Biochemist: The target is a bacterial protein containing a polymorphic toxin type 50 domain: STTVHEGRQGKHIPGHNNYLPGRSIFNGTVKDAQALIDKFTGKGRKISDDKERVDFGKVIGKFHDRDTGKYYDTTVGIIHYSKDGTHIVPQKPNNWEDIK

The starting binder is a nanobody: QVQLVESGGGVVQTGDSLMLSCTVSGHIPGLNVMGWFRQTPRKQREFVAAIMVKSDTTIYGNSVKGRFTVSRDNAKNMVYLRMNSLKPEDTAVYFCAVNGLVETSSGGLVDKYYWGQGTQVTVSS

Here is the predicted structure of the unmutated complex.
């Protein structure tokens, strides 16, 4: 299913009840995540059976670098697929080696 | 054993300020985040504020931004929440929380959250 799992997506959204600090931040609401998944599912690079790397072409959130504790804007995310739904986790931007 | 002990809660009036403290004892592998959540009987747990241990970057919930400040004392292993301009809707049990973030052998990330018992803050009109 490509329906967004609200609880899992919410762990990345600071305004959501399920938010857990220390993770990458998704910009927007669960509805915004659904819109991105509807538009981009299947159009990225499959990195495993249940994960797809997508460049969404606009800043979708902030990647949290756990080594430094800093956040970086990114256009890139991983779509996680499961039986219970999907969610987007913002990921290292494409120019990571230049900005780290 | 990891223990988190909150202090500083109480009954105050609208417009007052209050500072909460949390003492963290014990070893937390990969200590990453220290922060605060709150809970009322009617609502699910709500994120309040957090500070990233490595960068001191702070993150605030929308309802408290501009009024609350999170900080920490590295040497004392403490985290604080200064609450200004308190409103009746800030009434809640406030929980200190910390997490550690470690890599698994497969390269994934595992986080573990530790929670205090909570301290009551009541804001009268």
């Amino acid at each position: 299913s490509t329906t967004v799992h609200e609880g899992r997506q919410g762990k990345h959204i600071p305004g959501h009840n399920n938010y857990l600090p220390g993770r990458s931040i998704f910009n927007g609401t669960v509805k915004d995540a659904q819109a991105l998944i509807d538009k981009f599912t299947g159009k990225g690079r499959k990195i495993s059976d249940d994960k797809e790397r997508v460049d969404f072409g606009k800043v979708i959130g902030k990647f949290h670098d756990r080594d430094t504790g800093k956040y970086y804007d990114t256009t890139v995310g991983i779509i996680h697929y499961s039986k219970d739904g999907t969610h987007i986790v913002p990921q290292k931007p494409n120019n990571w080696e230049d900005i780290k | 054993q990891v223990q988190l002990v909150e202090s500083g809660g109480g009954v105050v009036q609208t417009g007052d300020s209050l500072m909460l403290s949390c003492t963290v004892s014990g070893h937390i592998p990969g200590l990453n985040v220290m922060g605060w959540f709150r809970q009322t009987p009617r609502k699910q747990r709500e994120f309040v504020a957090a500070i990233m241990v490595k960068s001191d970057t702070t993150i605030y919930g929308n309802s408290v931004k501009g009024r609350f400040t999170v900080s920490r004392d590295n040497a004392k292993n403490m985290v604080y929440l200064r609450m200004n301009s308190l409103k009746p809707e800030d009434t809640a049990v406030y929980f200190c929380a910390v997490n550690g973030l470690v890599e698994t052998s497969s390269g994934g990330l595992v986080d573990k959250y530790y929670w205090g018992q909570g301290t009551q803050v009541t804001v009268s009109s």

How does it sit?

Structural biologist: Structures and changes in binding here all come from prediction, with nothing measured in a lab. Numbering is sequential along each chain, without an antibody scheme. The binder's V33, F37, F47 and A50 gather around target P21, while its Y113 lies against target L20 and hydrogen-bonds to the P21 backbone. CDR2 meets the target's R66 to Y71 stretch. In CDR3, L101 touches target R66 and D111 forms a salt bridge with target R23.

Biochemist: What does M52Y do, in CDR2?

Structural biologist: Computed binding goes down. Methionine rests against target G22 and Y71, but with tyrosine there is no reliable pose. A rigid ring may fit poorly where a flexible chain can adapt.

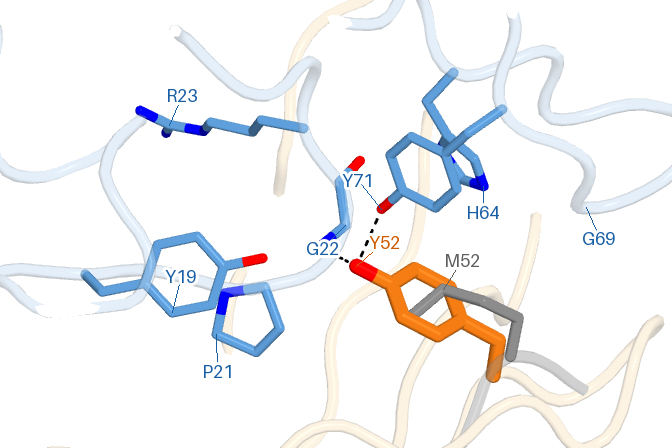
M52Y near target G22 and Y71, with the old side chain gray, the new one orange and target residues blue. These views use one predicted model apiece and draw its polar contacts as dashes; the description keeps to bonds found in a majority of the models.

Biochemist: And D111E, in CDR3?

Structural biologist: Computed binding holds about level. Aspartate pairs with target R23, and the longer glutamate reaches R66 too. The extra salt bridge brings no clear gain, so the starting design remains the running best.

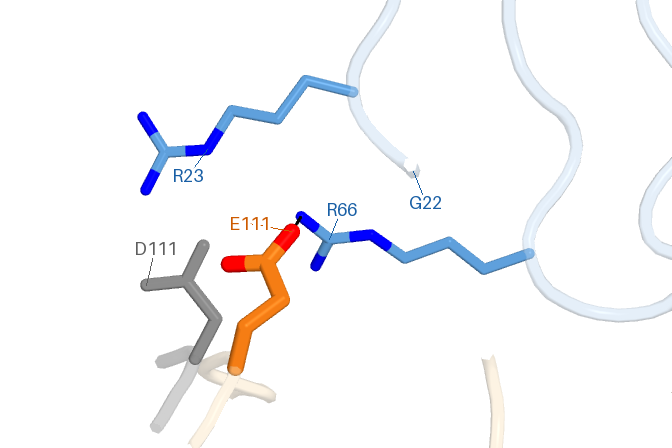
D111E with target R23 and R66.

Biochemist: What about N99E, in the same loop?

Structural biologist: Computed binding goes up, making this mutant the running best. Asparagine only grazes target P21, whereas glutamate bridges to both R23 and R66, so a negative charge seems well placed here. Binder G30 and N32 also pick up target R66, and F37 reaches target L20, though M52 lets go of target G22.

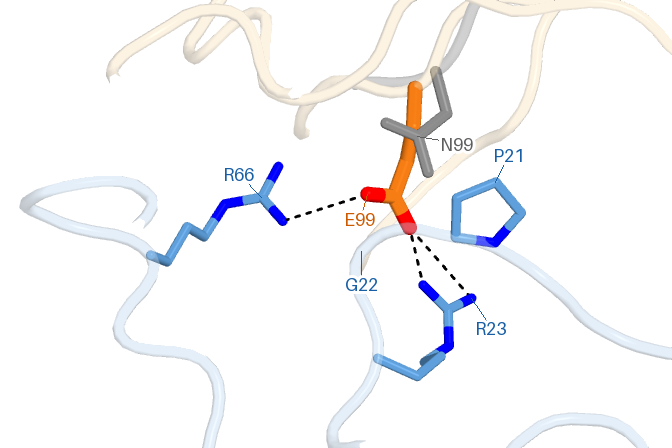
N99E with target P21, R23 and R66.

Biochemist: Suppose we combine T57L in CDR2 with L101A and Y113A in CDR3?

Structural biologist: Computed binding goes down sharply, and no dependable pose emerges. In the running best, T57 touches target Y71, L101 touches R66, and Y113 holds L20 and P21. The alanines remove much of the packing surface, a plausible cause, but the edits can't be judged separately.

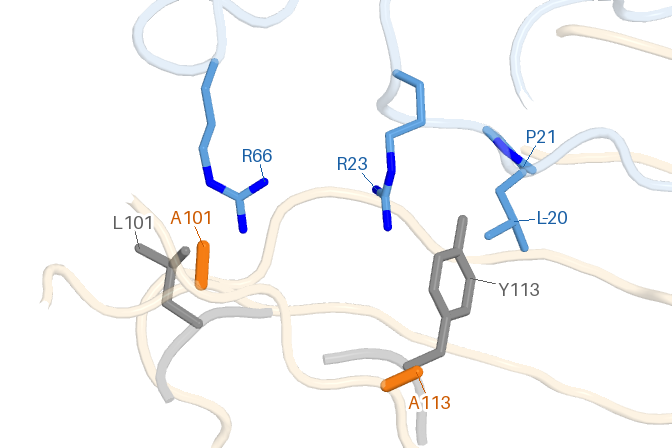
Y113A and L101A laid onto the earlier pose, near target L20, P21 and R66.

Biochemist: G30N in CDR1, together with M52R?

Structural biologist: Down goes computed binding, a long way. The G30 backbone hydrogen-bonds to target R66 and M52 leans on target Y71, but the mutant's placement is uncertain. Losing glycine's flexibility could hurt, as could adding positive charge near the target's arginines.

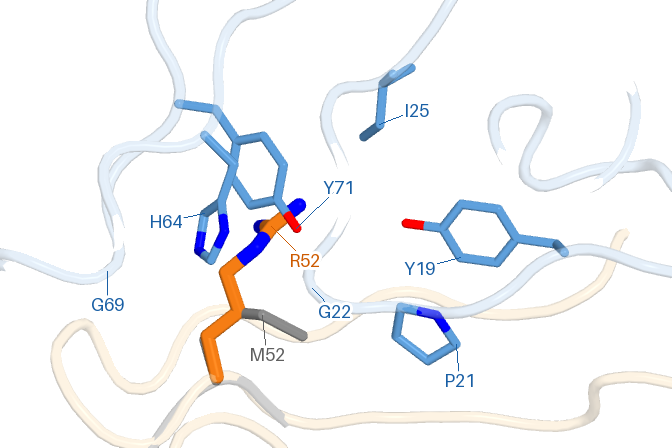
M52R laid onto the earlier pose, near target G22, H64 and Y71.

Biochemist: How does D111F fare?

Structural biologist: Computed binding hardly moves, and the edit isn't kept. With E99 present, D111 pairs with target R66. Phenylalanine packs against that arginine instead, as aromatic rings often do, while binder G30 and K54 lose contacts. The charge at 111 appears dispensable here.

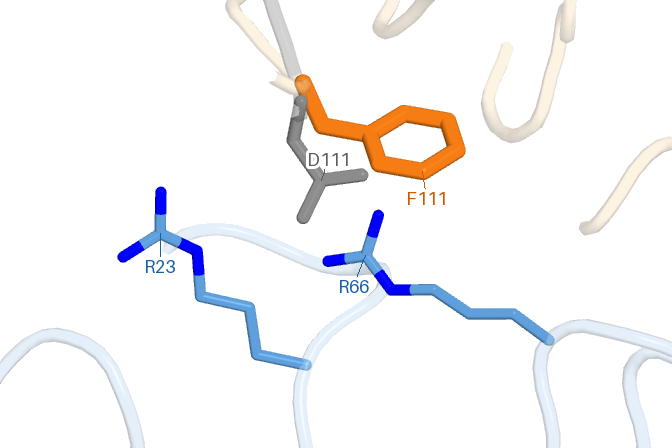
D111F with target R23 and R66.

Biochemist: And D111Y?

Structural biologist: Again computed binding is about the same. Tyrosine also trades the salt bridge for packing on target R66. Binder G30 and K54 lose hydrogen bonds, and E99 loses its bridge to target R23. The hydroxyl offers no evident advantage, and the running best stands.

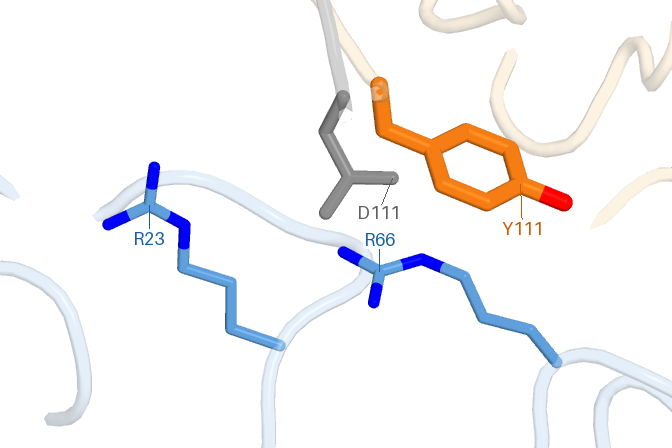
D111Y with target R23 and R66.

Biochemist: Take G30Q and V33D in CDR1, plus L101S.

Structural biologist: Computed binding goes down steeply, with no trustworthy pose. G30 and L101 normally contact target R66, and V33 sits against target P21. Burying an aspartate beside a nonpolar proline ring should be costly, though the other edits may contribute.

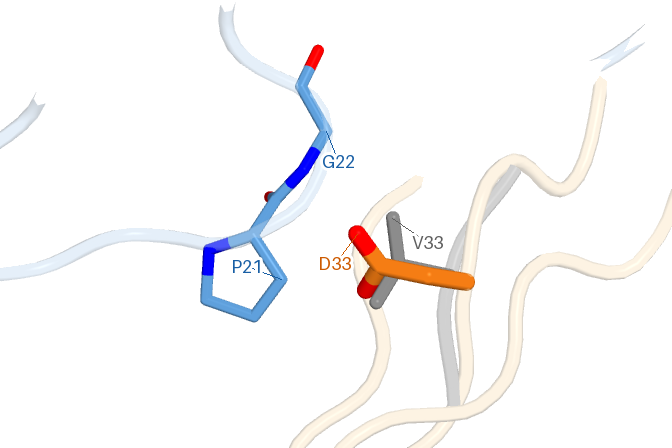
V33D laid onto the earlier pose, near target P21 and G22.

Biochemist: What happens with Y113N alone?

Structural biologist: That one edit sends computed binding far down, leaving no credible pose. Tyrosine both covers target L20 and hydrogen-bonds to the P21 backbone. Asparagine can form hydrogen bonds too, but probably lacks the reach and broad surface to do both jobs.

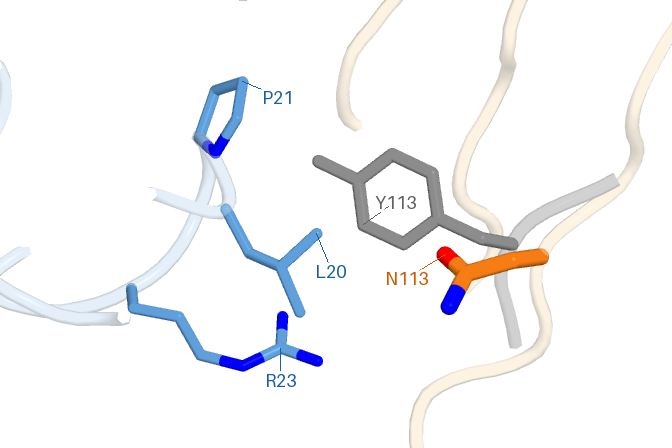
Y113N laid onto the earlier pose, near target L20 and P21.

Biochemist: M52I, with S106G and K112Y in CDR3?

Structural biologist: Computed binding goes up, and all three edits enter the running best. Position 52 shifts from target Y71 to G69, and binder I59 also loses its hold on Y71. A compact, branched side chain may nestle well against glycine. Positions 106 and 112 make no steady target contact before or after, and this mutant alone can't apportion the credit.

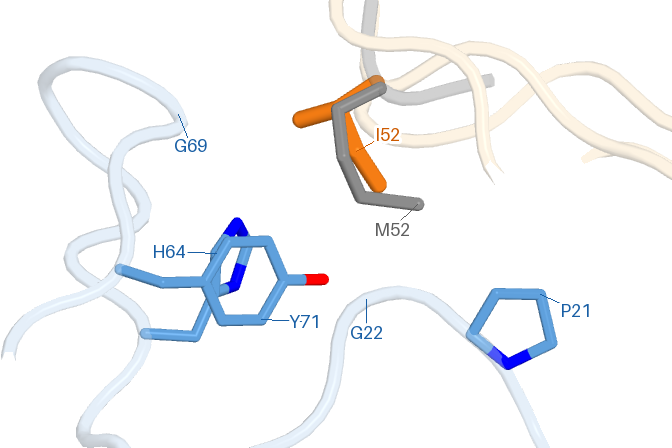
M52I with target G22, G69 and Y71.

Biochemist: How about S55R and I59Y in CDR2, with D111G?

Structural biologist: There is a large fall in computed binding, and the pose is unresolved. S55 fits against target G69 and hydrogen-bonds to its backbone, I59 brushes target Y19, P21 and Y71, and D111 pairs with target R66. Arginine may crowd the close approach at 55, but any of the three could be responsible.

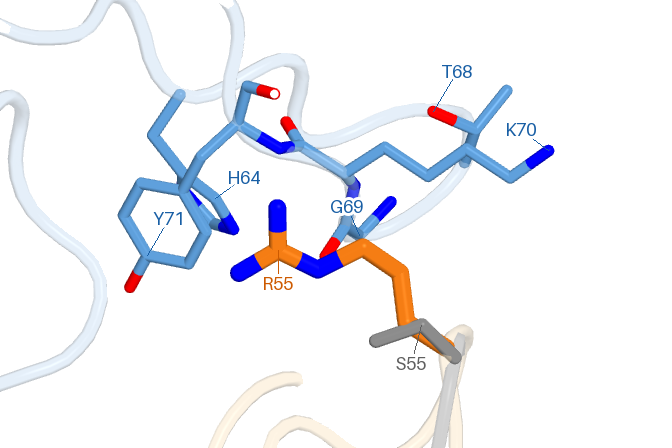
S55R laid onto the earlier pose, near target T68, G69 and K70.

Biochemist: What if we revert with I52M, keeping G106 and Y112?

Structural biologist: Computed binding goes down a great deal. Methionine touches target H64 and Y71 in place of G69, and binder I59 regains Y71. Those added contacts don't explain the drop, but this comparison isolates position 52: in this background, isoleucine matters.

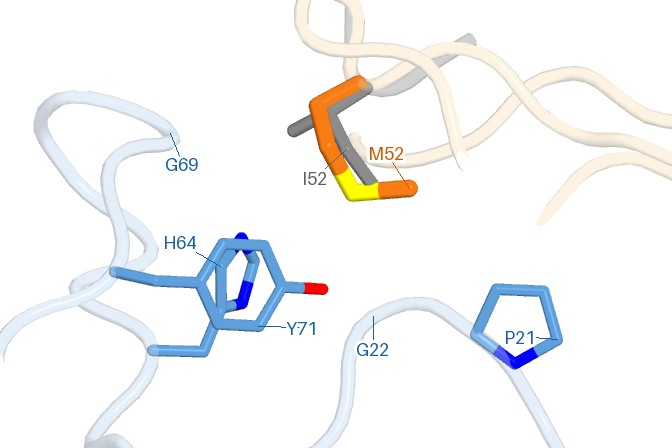
I52M with target H64, G69 and Y71.

Biochemist: Then I52F, S55Q and D111E together?

Structural biologist: Computed binding goes down heavily, without a convincing pose. I52 and S55 both lie against target G69, and both replacements are bulkier, so crowding is plausible. D111 pairs with target R66. Glutamate keeps its charge and was tolerated in the starting design, making it a less likely culprit.

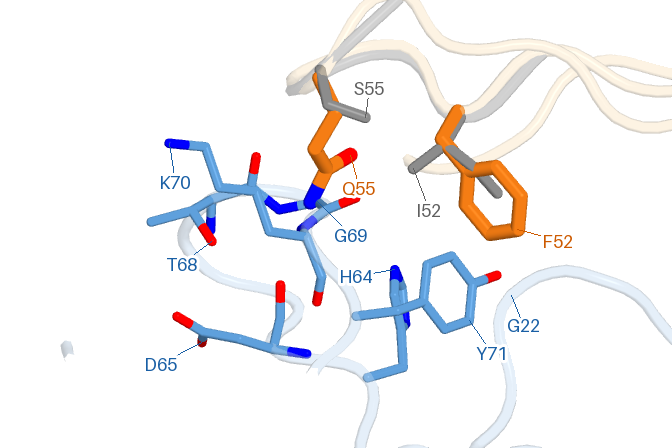
I52F and S55Q laid onto the earlier pose, near target H64, G69 and Y71.

Biochemist: And S55N with Y113W?

Structural biologist: For this pair, computed binding goes down markedly. Asparagine keeps serine's contacts with target G69 and adds a hydrogen bond to the T68 backbone, while I52 gains target H64. Tryptophan packs against target L20 and P21 but lacks tyrosine's hydrogen bond, and E99 loses target R23. Those losses may outweigh the gains, though neither edit is isolated.

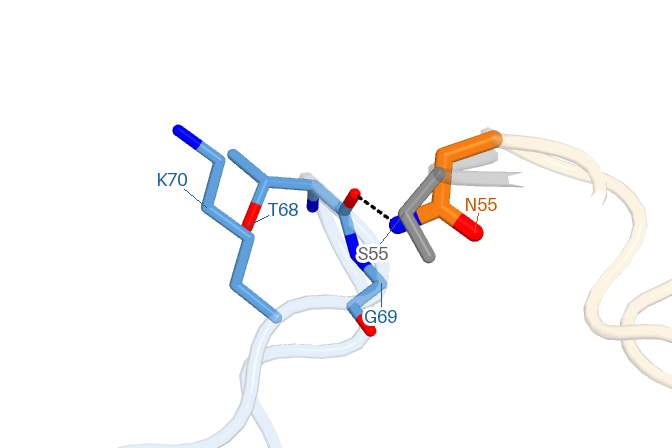
S55N with target T68, G69 and K70.

Biochemist: What of I52L with Y113D?

Structural biologist: Computed binding goes far down, and the binder has no settled placement. Leucine changes the branching that meets target G69, and aspartate removes the ring and hydroxyl serving target L20 and P21. Given Y113N, the second edit could suffice, so we learn little about leucine.

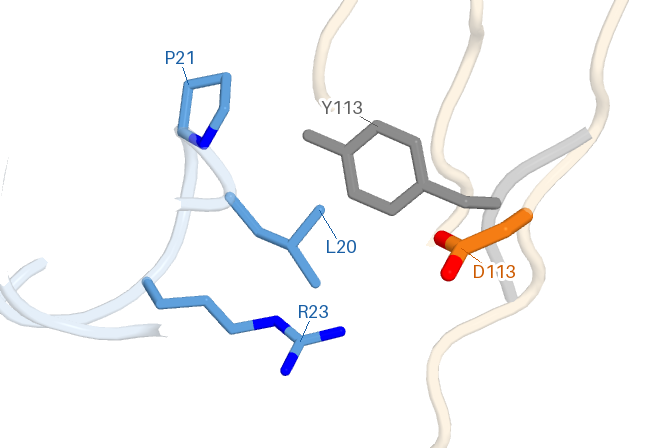
Y113D laid onto the earlier pose, near target L20 and P21.

Biochemist: Now T57L paired with D111F?

Structural biologist: Up goes computed binding, and both edits join the running best. Threonine only skims target G69, whereas leucine packs against the Y71 ring. Phenylalanine swaps the salt bridge to target R66 for packing. D111F alone made little difference earlier, which points toward leucine, but the background has changed and the two may cooperate.

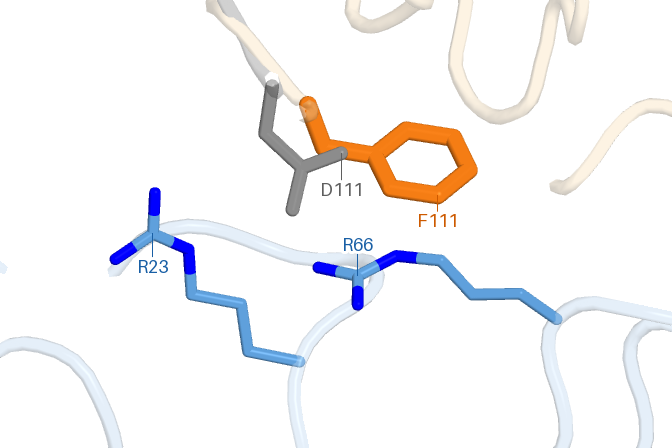
D111F with target R23 and R66.

Biochemist: And N32G in CDR1, with F111Y?

Structural biologist: Computed binding is essentially unchanged, so neither is kept. Glycine gives up asparagine's hydrogen bond to the target G22 backbone and its contact with R66, while tyrosine packs on R66 as phenylalanine does. N32's contacts seem expendable, unless the edits offset each other.

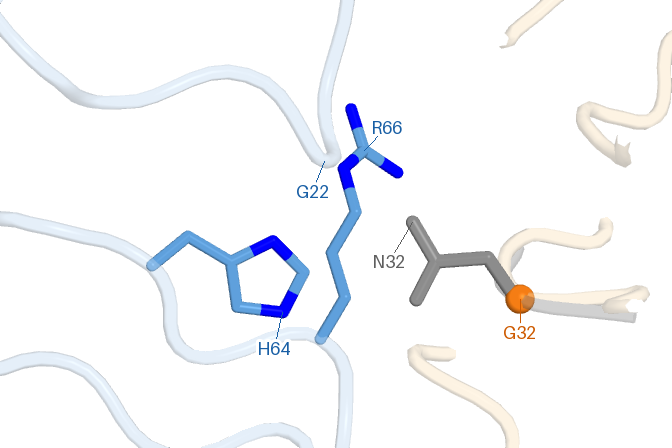
N32G with target G22, H64 and R66.

Biochemist: Which design comes out best overall?

Structural biologist: The one carrying M52I, T57L, N99E, S106G, D111F and K112Y. Its computed binding is far above the start's, with a confidently predicted interface. Its sequence is: QVQLVESGGGVVQTGDSLMLSCTVSGHIPGLNVMGWFRQTPRKQREFVAAIIVKSDLTIYGNSVKGRFTVSRDNAKNMVYLRMNSLKPEDTAVYFCAVEGLVETSGGGLVFYYYWGQGTQVTVSS

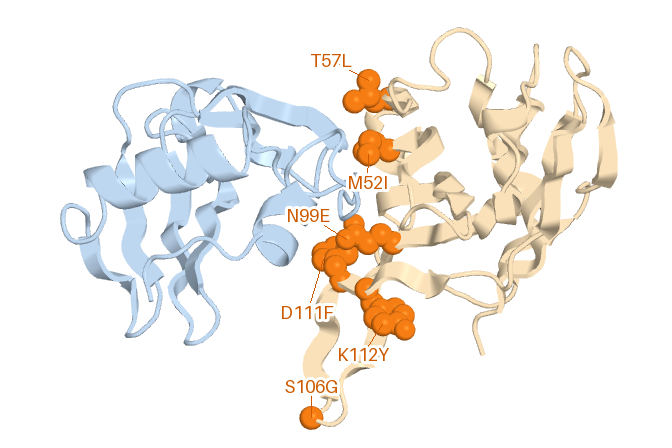
The final complex, with the target pale blue, the binder pale orange and side chains that differ from the start as orange spheres.

Biochemist: So what does this target want from a binder?

Structural biologist: The predictions favor a nonpolar cradle for target P21, built from V33, F37, F47 and A50, with tyrosine at 113 covering target L20 and bonding to the P21 backbone. They favor glutamate at 99 to meet target R23 and R66. With that in place, 111 accepts either aspartate or an aromatic ring against R66. In CDR2, they favor isoleucine at 52 beside target G69. Serine at 55, bonding to that glycine's backbone, and leucine at 57, against target Y71, also feature, though neither is tested alone.

They argue against replacing Y113, especially with a short polar residue, and against tyrosine or a return to methionine at 52. Charge at 33 or 52 and bulk at 55 look risky too, but that evidence comes only from combined edits.